# Binder Edits Against a Bacterial Gamma-Glutamylcyclotransferase AIG2-like Domain Protein

The target is a gamma-glutamylcyclotransferase AIG2-like domain-containing protein from Bacteria.

Target sequence: MTAATVYLFSYGTLQDKAVQLANFGRELSGSADAMPGYEQSWVEITDPDVLATSGKTHHPILRPGSENSAPISGTVFQITPEELAAADSYEVSDYKRVSVVLQSGIEAWVYVSA

Starting binder sequence: QLNLSKEEKEEIYEILQEARREMIREYMEVVNQGPDDEESRERKRKMRKKRRLFRYTLVKLIKLLLQ

Folding the sequences together gives this model.
């Protein structure tokens, strides 16, 4: 197949329409899915400018879990490689982008603990 | 409290989307430079923070328009 889109799995705010519009300028089309092998935790926001602007003290992050960890529910979206590059630009240095196989069998990108 | 018409909300939304596109253009100009020195890395870090702060503000404004 010569036309390329990529899959991006979101377990966080990208599932919100306003965030999709802010990040991509469009609402995304996605389907429910789950990601095994990780656990959700939280990262404290310490930058005063970000604290003031975001109104948040923490944001969610995935770290490798155990074999007993429940799959992380979320949404898988089809986006373009250009949109993926733009998404990288919105993530803080606490995250890295990895490729995983979702419960559905779809191979998708996801942002996890760096 | 100001009550905005549908037309006013759409006009404001398009202004915000133009601002988003401009922020992306500025970001891409900075990060597509091929540097390996500390000044270039610092410039990229500052740009990522600027865009992160811009994104939070943009999300808040879009949420207000969607109410």
């Amino acid at each position: 197949m010569t036309a390329a889109t990529v899959y991006l799995f979101s377990y966080g705010t990208l599932q919100d329409k306003a965030v999709q519009l802010a990040n991509f300028g469009r609402e995304l089309s996605g389907s429910a899915d789950a990601m095994p092998g990780y656990e959700q935790s939280w990262v404290e926001i310490t930058d005063p400018d970000v604290l003031a602007t975001s109104g948040k003290t923490h944001h969610p992050i995935l770290r490798p879990g155990s074999e007993n960890s429940a799959p992380i529910s979320g949404t898988v979206f089809q986006i373009t490689p250009e949109e993926l590059a733009a998404a990288d630009s919105y993530e803080v240095s606490d995250y890295k982008r990895v490729s995983v196989v979702l419960q559905s069998g779809i191979e998708a990108w996801v942002y996890v603990s760096a | 409290q100001l009550n905005l018409s549908k037309e006013e909300k759409e006009e404001i939304y398009e202004i915000l989307q133009e601002a988003r596109r401009e922020m992306i253009r500025e970001y891409m100009e900075v990060v597509n430079q091929g540097p390996d020195d500390e000044e270039s890395r610092e410039r990229k870090r500052k740009m990522r923070k600027k865009r992160r702060l811009f994104r939070y503000t943009l999300v808040k404004l879009i949420k207000l328009l969607l109410q």

Every structure here is a computed model, and every verdict on binding comes from scoring those models, not from a measurement.

## 1. Positions 17, 58 and 59

Were the binder to take on Gln17→Met + Leu58→Met + Val59→Leu, the result would be a large predicted loss of binding. The parent sequence stays as it is. In the parent, Gln17 on helix 1 hydrogen-bonds to the backbone of the target's Leu21. On helix 2, Leu58 rests against the target's Ala22 and Val59 against its Val19. The mutant has no reliable modelled pose, so its new contacts can't be read. Methionine can't replace glutamine's side-chain amide, which may be part of the trouble, but the three edits come together and none can be singled out.

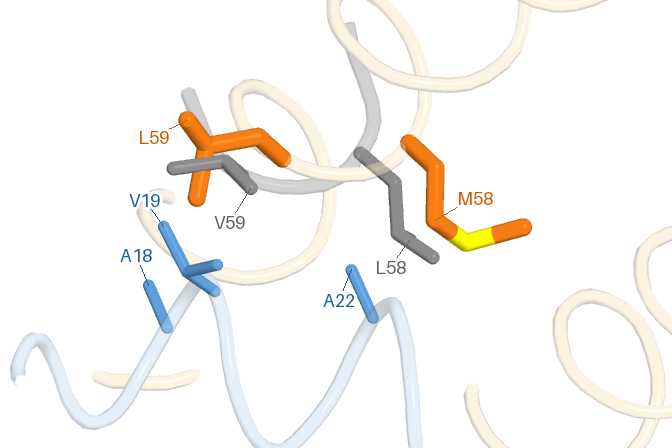
Val59→Leu and Leu58→Met, with the old side chains in gray, the new ones in orange and the target's Ala18, Val19 and Ala22 in blue. Dashes in these pictures mark polar contacts in a single prediction; the description keeps to bonds found in a majority of the models.

## 2. Positions 49 and 62

Mutant: Lys49→Ile + Ile62→Pro; predicted classification: strongly affinity-reducing. The parent sequence carries on unchanged. Both positions are on helix 2. Lys49 forms salt bridges with the target's Asp47 and Asp49, while Ile62 sits against its Ala18, Leu21 and Ala22. Isoleucine has no charge to offer the two aspartates, and proline is a poor fit inside a helix. Either could plausibly explain why the model finds no dependable pose, and this mutant doesn't separate them.

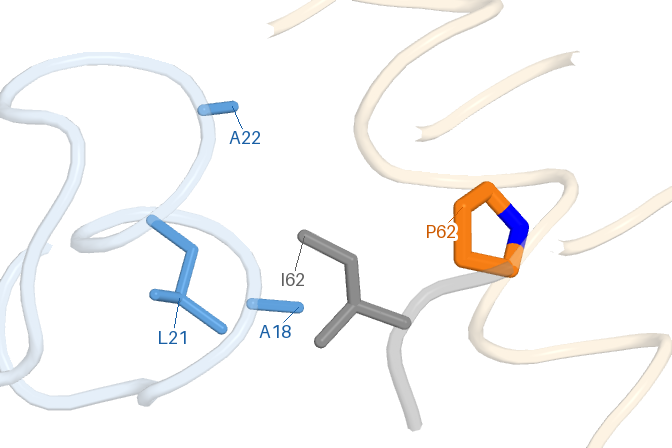
Ile62→Pro beside the target's Ala18, Leu21 and Ala22.

## 3. Positions 51 and 58

If Arg51→Thr + Leu58→Trp is tested, it should come out far behind the parent sequence, according to the prediction. The parent is kept. Arg51, on helix 2, hydrogen-bonds to the target's Ser89, both side chain and backbone, and lies against Tyr90. Leu58, on the same helix, touches Ala22. Threonine is much shorter than arginine and uncharged, and tryptophan is far bulkier than leucine. Those size changes may be hard to absorb, though without a trustworthy pose that stays an inference.

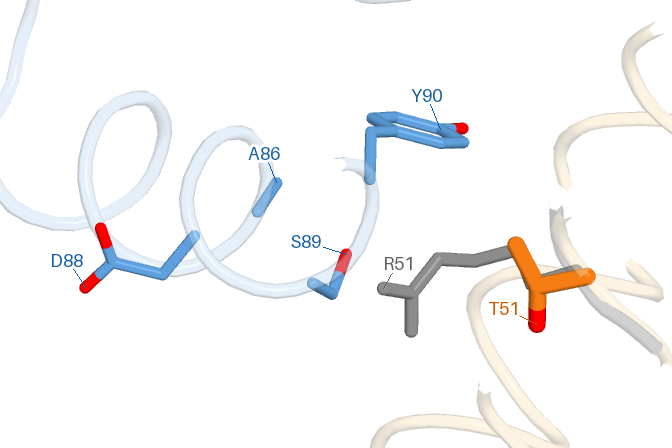
Arg51→Thr, laid onto the earlier design's pose, near the target's Ala86, Asp88, Ser89 and Tyr90.

## 4. Positions 48, 63 and 66

The effect of Arg48→Phe + Lys63→Tyr + Leu66→Lys on predicted binding is detrimental, and the parent sequence stays. All three positions are on helix 2. Phe48 gains a contact with the target's Val92, but neighboring Arg52 loses its own contact there. Tyr63 still lies against Ala18, without the salt bridge that Lys63 makes to Asp16. Lys66 gives up leucine's contact with Ala18 and only grazes Leu21. A likely reading is that the lost charge pair and the lost greasy contact outweigh what Phe48 brings.

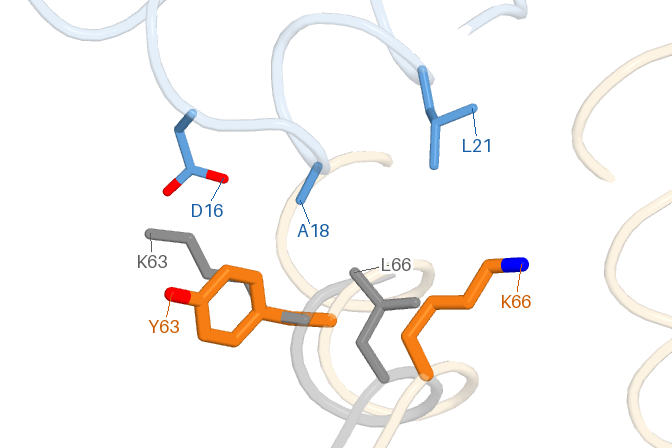
Lys63→Tyr and Leu66→Lys near the target's Asp16, Ala18 and Leu21.

## 5. Positions 17, 60 and 62

For the binder in complex with the target, the Gln17→Thr + Lys60→Met + Ile62→Met variant is predicted to be a strongly affinity-reducing change. The parent sequence goes forward. In it, Gln17 on helix 1 hydrogen-bonds to the backbone of the target's Leu21. Lys60 on helix 2 does the same to the backbone of Thr53 and also touches Ser54. Ile62 covers Ala18, Leu21 and Ala22. The mutant's pose is too uncertain to interpret. Methionine at 60 can't make lysine's hydrogen bond, which may contribute, but the blame can't be divided.

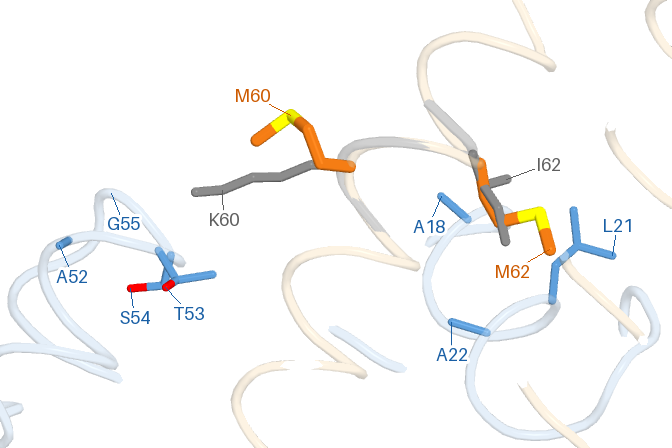
Ile62→Met and Lys60→Met with the target's Ala18, Leu21, Ala22, Ala52, Thr53, Ser54 and Gly55.

## 6. Positions 51 and 56

Relative to the parent sequence, Arg51→Tyr + Tyr56→Arg seems, in the model, to disfavor complex formation with the target. The parent remains. Both edits are on helix 2. Tyr51 keeps a hydrogen bond to the target's Ser89 but loses the one to that residue's backbone, along with the contact to Tyr90. Arg56 still reaches Val50 and Thr53, but not Ser54. Elsewhere, the binder's Lys49 and Lys63 lose their salt bridges to Asp49 and Asp16. The thinner set of polar contacts may account for the drop.

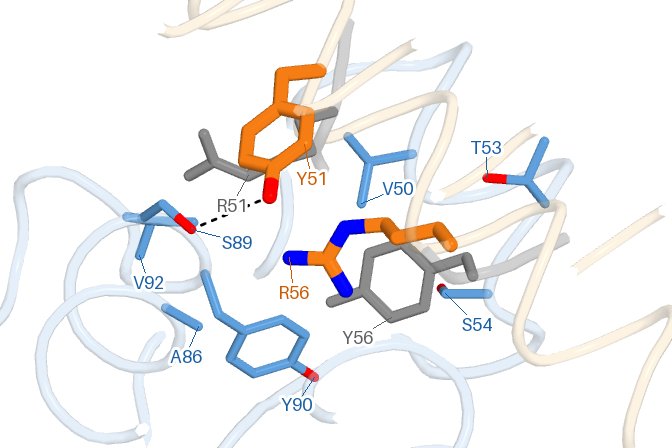
Tyr56→Arg and Arg51→Tyr near the target's Val50, Thr53, Ser54, Ala86, Ser89, Tyr90 and Val92.

## 7. Positions 55 and 59

Were the binder to take on Arg55→Ile + Val59→Ile, the result would be a predicted improvement in binding. This mutant becomes the new parent sequence. On helix 2, Arg55 hydrogen-bonds to the target's Asn23 and leans on Tyr90. Ile55 drops the hydrogen bond, keeps Tyr90 and adds Ala22. Ile59 holds Val19 and adds Ala18. The binder's Tyr27 also gains a hydrogen bond to Ser89, while Lys63 loses its salt bridge to Asp16. The extra nonpolar contact probably suits this alanine- and valine-lined patch, though the two edits share the credit.

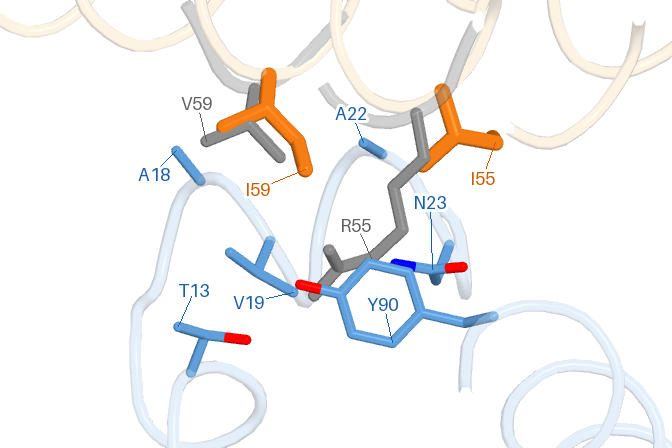
Val59→Ile and Arg55→Ile with the target's Thr13, Ala18, Val19, Ala22, Asn23 and Tyr90.

## 8. Positions 51, 62 and 66

Mutant: Arg51→Val + Ile62→Glu + Leu66→Val; predicted classification: strongly affinity-reducing. The parent sequence holds its place. All three sit on helix 2. In the current parent, Arg51 rests on the target's Ser89, Ile62 covers Ala18, Leu21 and Ala22, and Leu66 meets Ala18. No convincing pose emerges for the mutant. Glu62 would put a negative charge against a nonpolar patch, which is a reasonable suspect, but the other two edits can't be cleared.

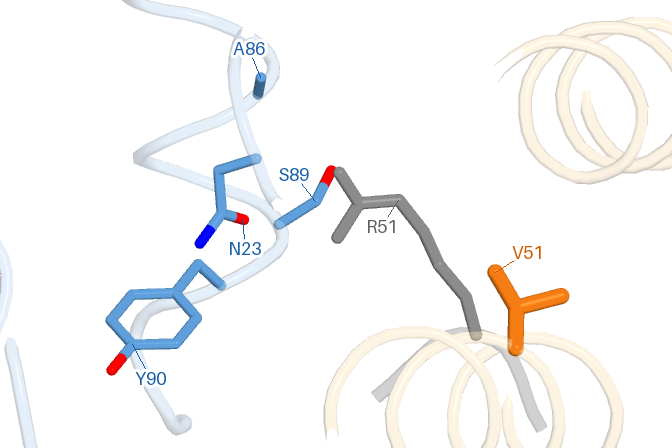
Arg51→Val, laid onto the earlier design's pose, near the target's Asn23, Ala86, Ser89 and Tyr90.

## 9. Positions 53, 58 and 59

If Leu53→Ile + Leu58→Trp + Ile59→Val is tested, it should come out far behind the parent sequence, again as a prediction. The parent is retained. On helix 2, Ile53 keeps the target's Asp49 but trades Val50 for Thr53. Trp58 keeps Ala22 and adds Leu21. Val59 still meets Ala18 and Val19. Away from the edits, Gln17 loses its hydrogen bond to the backbone of Leu21 and Tyr56 loses Val50, while Lys63 regains its salt bridge to Asp16. These mixed changes don't really explain so large a drop.

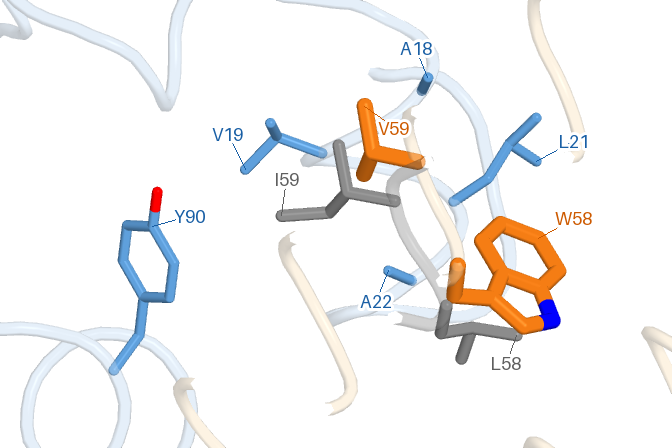
Ile59→Val and Leu58→Trp with the target's Ala18, Val19, Leu21, Ala22 and Tyr90.

## 10. Positions 13, 49 and 63

The effect of Tyr13→Met + Lys49→Arg + Lys63→Phe on predicted binding is favorable, and this mutant becomes the parent sequence. Met13, on helix 1, has a weaker hold on the target's Leu21 than tyrosine had. On helix 2, Arg49 keeps the salt bridge to Asp49 but not the one to Asp47, and Phe63 has only a faint contact with Ala18. The binder's Arg20 gains Gly25, yet Tyr27 loses its hydrogen bond to Ser89. The listed contacts don't explain the gain, and no single edit can claim it.

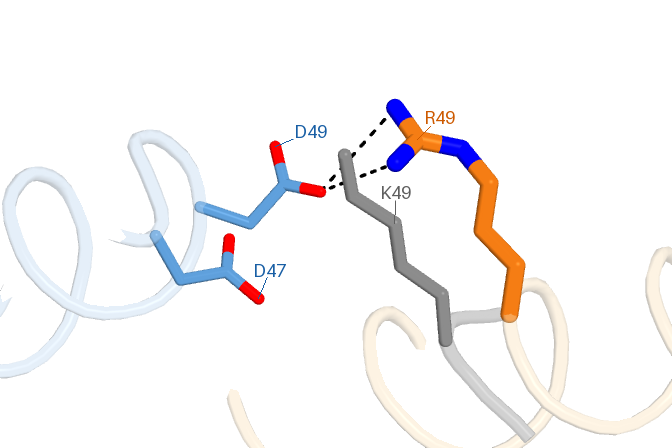
Lys49→Arg beside the target's Asp47 and Asp49.

## 11. Positions 51 and 63

For the binder in complex with the target, the Arg51→Glu + Phe63→Tyr variant is predicted to be an affinity-reducing change. The parent sequence is unchanged. On helix 2, Arg51 now has only light contact with the target's Asn23, Ala86, Ser89 and Tyr90. Glu51 keeps just a trace of Ser89. Tyr63 touches Ala18 as faintly as Phe63 does, and the binder's Lys60 loses Thr53. Glutamate's shorter reach is one plausible reason for the lost contacts at 51.

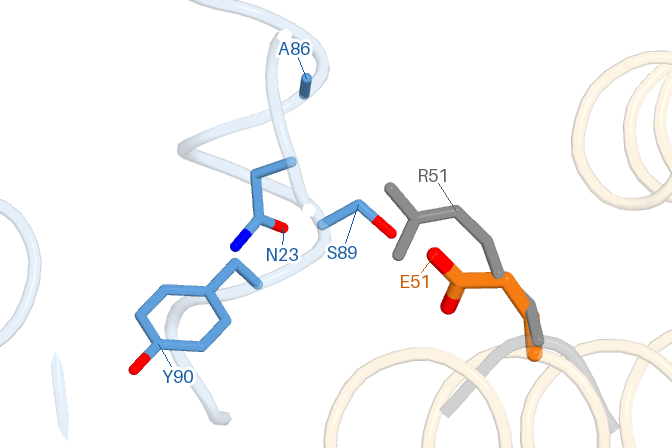
Arg51→Glu near the target's Asn23, Ala86, Ser89 and Tyr90.

## 12. Positions 20, 53 and 62

Relative to the parent sequence, Arg20→Gln + Leu53→Tyr + Ile62→Met seems, in the model, to strongly disfavor complex formation with the target. The parent stays. Arg20, on helix 1, lies against the target's Ala22 and Gly25. On helix 2, Leu53 has no steady target contact in this parent, while Ile62 covers Ala18, Leu21 and Ala22. The mutant gives no pose worth interpreting. Glutamine is shorter than arginine and may lose reach, but the contacts can't confirm it.

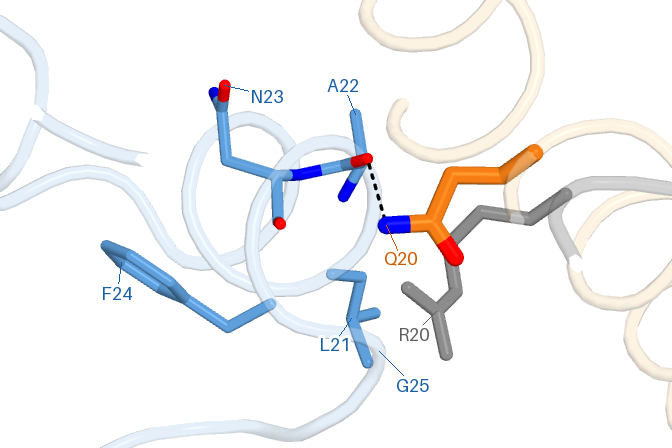
Arg20→Gln near the target's Leu21, Ala22, Asn23, Phe24 and Gly25.

## 13. Positions 17 and 49

Were the binder to take on Gln17→Met + Arg49→Lys, the result would be essentially no predicted change in binding. The parent sequence is kept. Met17, on helix 1, swaps the hydrogen bond to the backbone of the target's Leu21 for nonpolar contact with the same residue. Lys49, on helix 2, preserves the salt bridge to Asp49. Arg20 picks up hydrogen bonds to the backbone of Ala22 and Asn23, while Leu66 loses Ala18 and Leu21. Keeping the positive charge at 49 probably helps this pair break even.

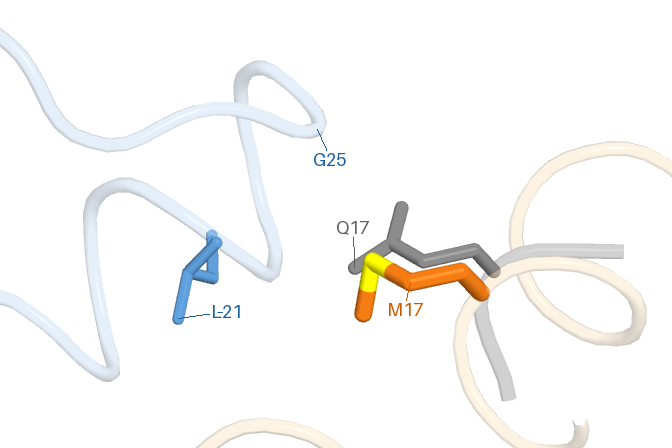
Gln17→Met beside the target's Leu21 and Gly25.

## 14. Positions 59 and 63

Mutant: Ile59→Gln + Phe63→Trp; predicted classification: affinity-reducing. The parent sequence goes on. On helix 2, Gln59 keeps the target's Val19, loses Ala18, and gains Ala22 and a hydrogen bond to Asn23. Trp63 meets Ala18 no more firmly than phenylalanine does. Nearby, Ile55 exchanges Tyr90 for Ala22. A polar side chain is probably a poorer match for the nonpolar surface around 59, even with a new hydrogen bond.

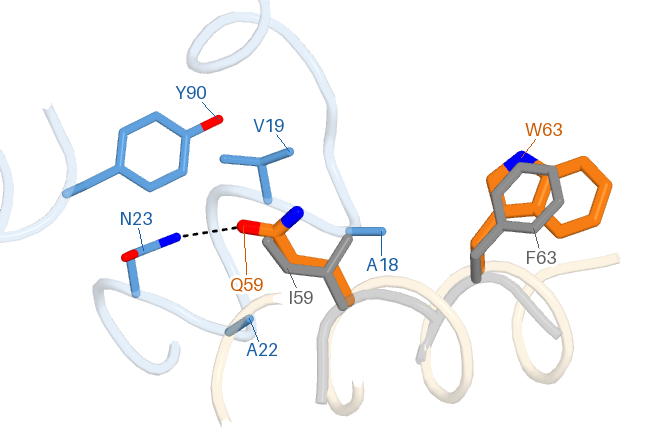
Ile59→Gln and Phe63→Trp with the target's Ala18, Val19, Ala22, Asn23 and Tyr90.

## 15. Positions 55, 56 and 58

If Ile55→Gln + Tyr56→Lys + Leu58→Gln is tested, it should come out far behind the parent sequence, by prediction. The parent stands. All three are on helix 2. Gln55 gains a hydrogen bond to the target's Asn23 but loses Tyr90. Lys56 hydrogen-bonds to the backbone of Ala52 and Thr53 and keeps touching Thr53, but loses Val50. Gln58 has only a weak hold on Ala22. The new hydrogen bonds apparently don't repay the nonpolar contact given up.

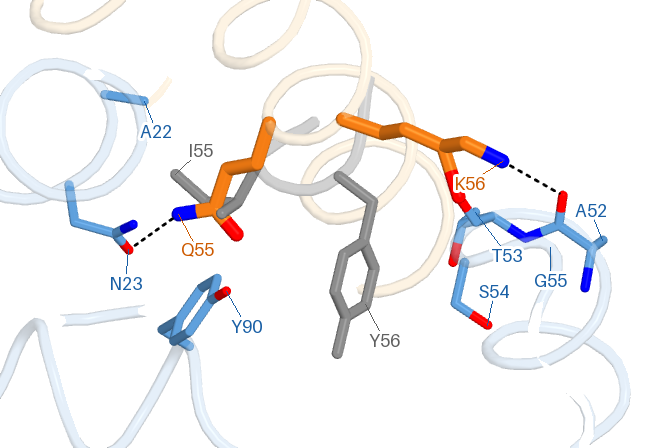
Tyr56→Lys and Ile55→Gln with the target's Ala22, Asn23, Ala52, Thr53, Ser54, Gly55 and Tyr90.

## 16. Positions 52, 58 and 66

The effect of Arg52→Ile + Leu58→Ala + Leu66→Gln on predicted binding is strongly detrimental, so the parent sequence is kept. On helix 2, Ile52 gains the target's Val50, where Arg52 only brushes Asp47. Ala58 nearly loses Ala22, and Gln66 trades firm contact with Ala18 and Leu21 for slight contact with Leu21 and Glu27. Smaller and more polar side chains probably cover this nonpolar surface less well, though the split between 58 and 66 is unknown.

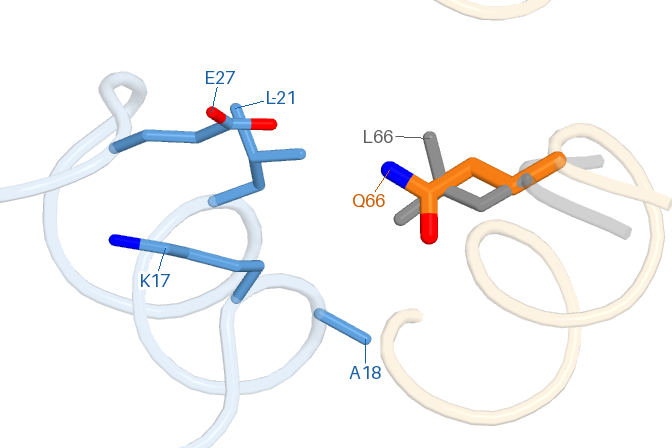
Leu66→Gln near the target's Lys17, Ala18, Leu21 and Glu27.

The overall best is the design from mutant 10, which carries Tyr13→Met, Lys49→Arg, Arg55→Ile, Val59→Ile and Lys63→Phe relative to the start. It is predicted to bind far better than the starting design.

Final binder sequence: QLNLSKEEKEEIMEILQEARREMIREYMEVVNQGPDDEESRERKRKMRRKRRLFIYTLIKLIFLLLQ

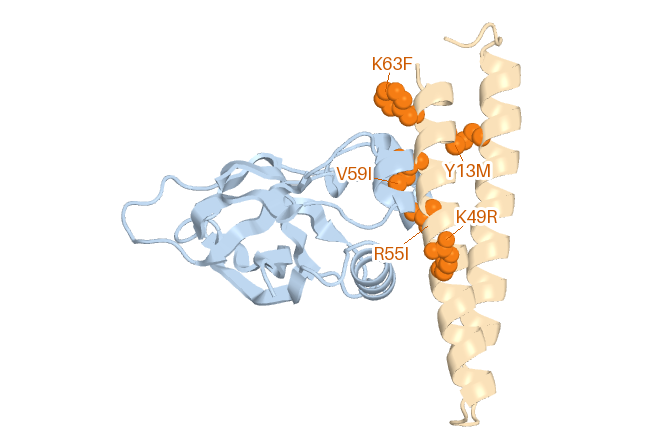
The whole final complex, with the target in pale blue, the binder in pale orange and the side chains that differ from the start as orange spheres.

## What this target wants from a binder

The predictions favor a nonpolar stripe on helix 2, facing the target's Ala18, Val19, Leu21 and Ala22. Leu58, Ile59, Ile62 and Leu66 carry it, with Ile55 alongside on Tyr90. Every mutant that alters 58, 62 or 66 is predicted to lose, whether the newcomer is polar or simply a different nonpolar shape. The edits always come in company, so this is a strong hint, not proof for each position.

At 49, the predictions favor a positive charge facing Asp49: arginine and lysine both keep that salt bridge, while the one mutant with isoleucine fares far worse. Arg51 and Tyr56 also look worth keeping, since every mutant replacing either one falls behind. Position 17 is more forgiving, as methionine appears in one mutant that breaks even and one that drops sharply.

Position 63 is less clear: phenylalanine arrives with a gain, and tyrosine or tryptophan with losses, but its contacts are too faint to say why. What to avoid, on these predictions, is polar or charged side chains in the nonpolar stripe, proline within helix 2, and trading nonpolar cover for an isolated hydrogen bond.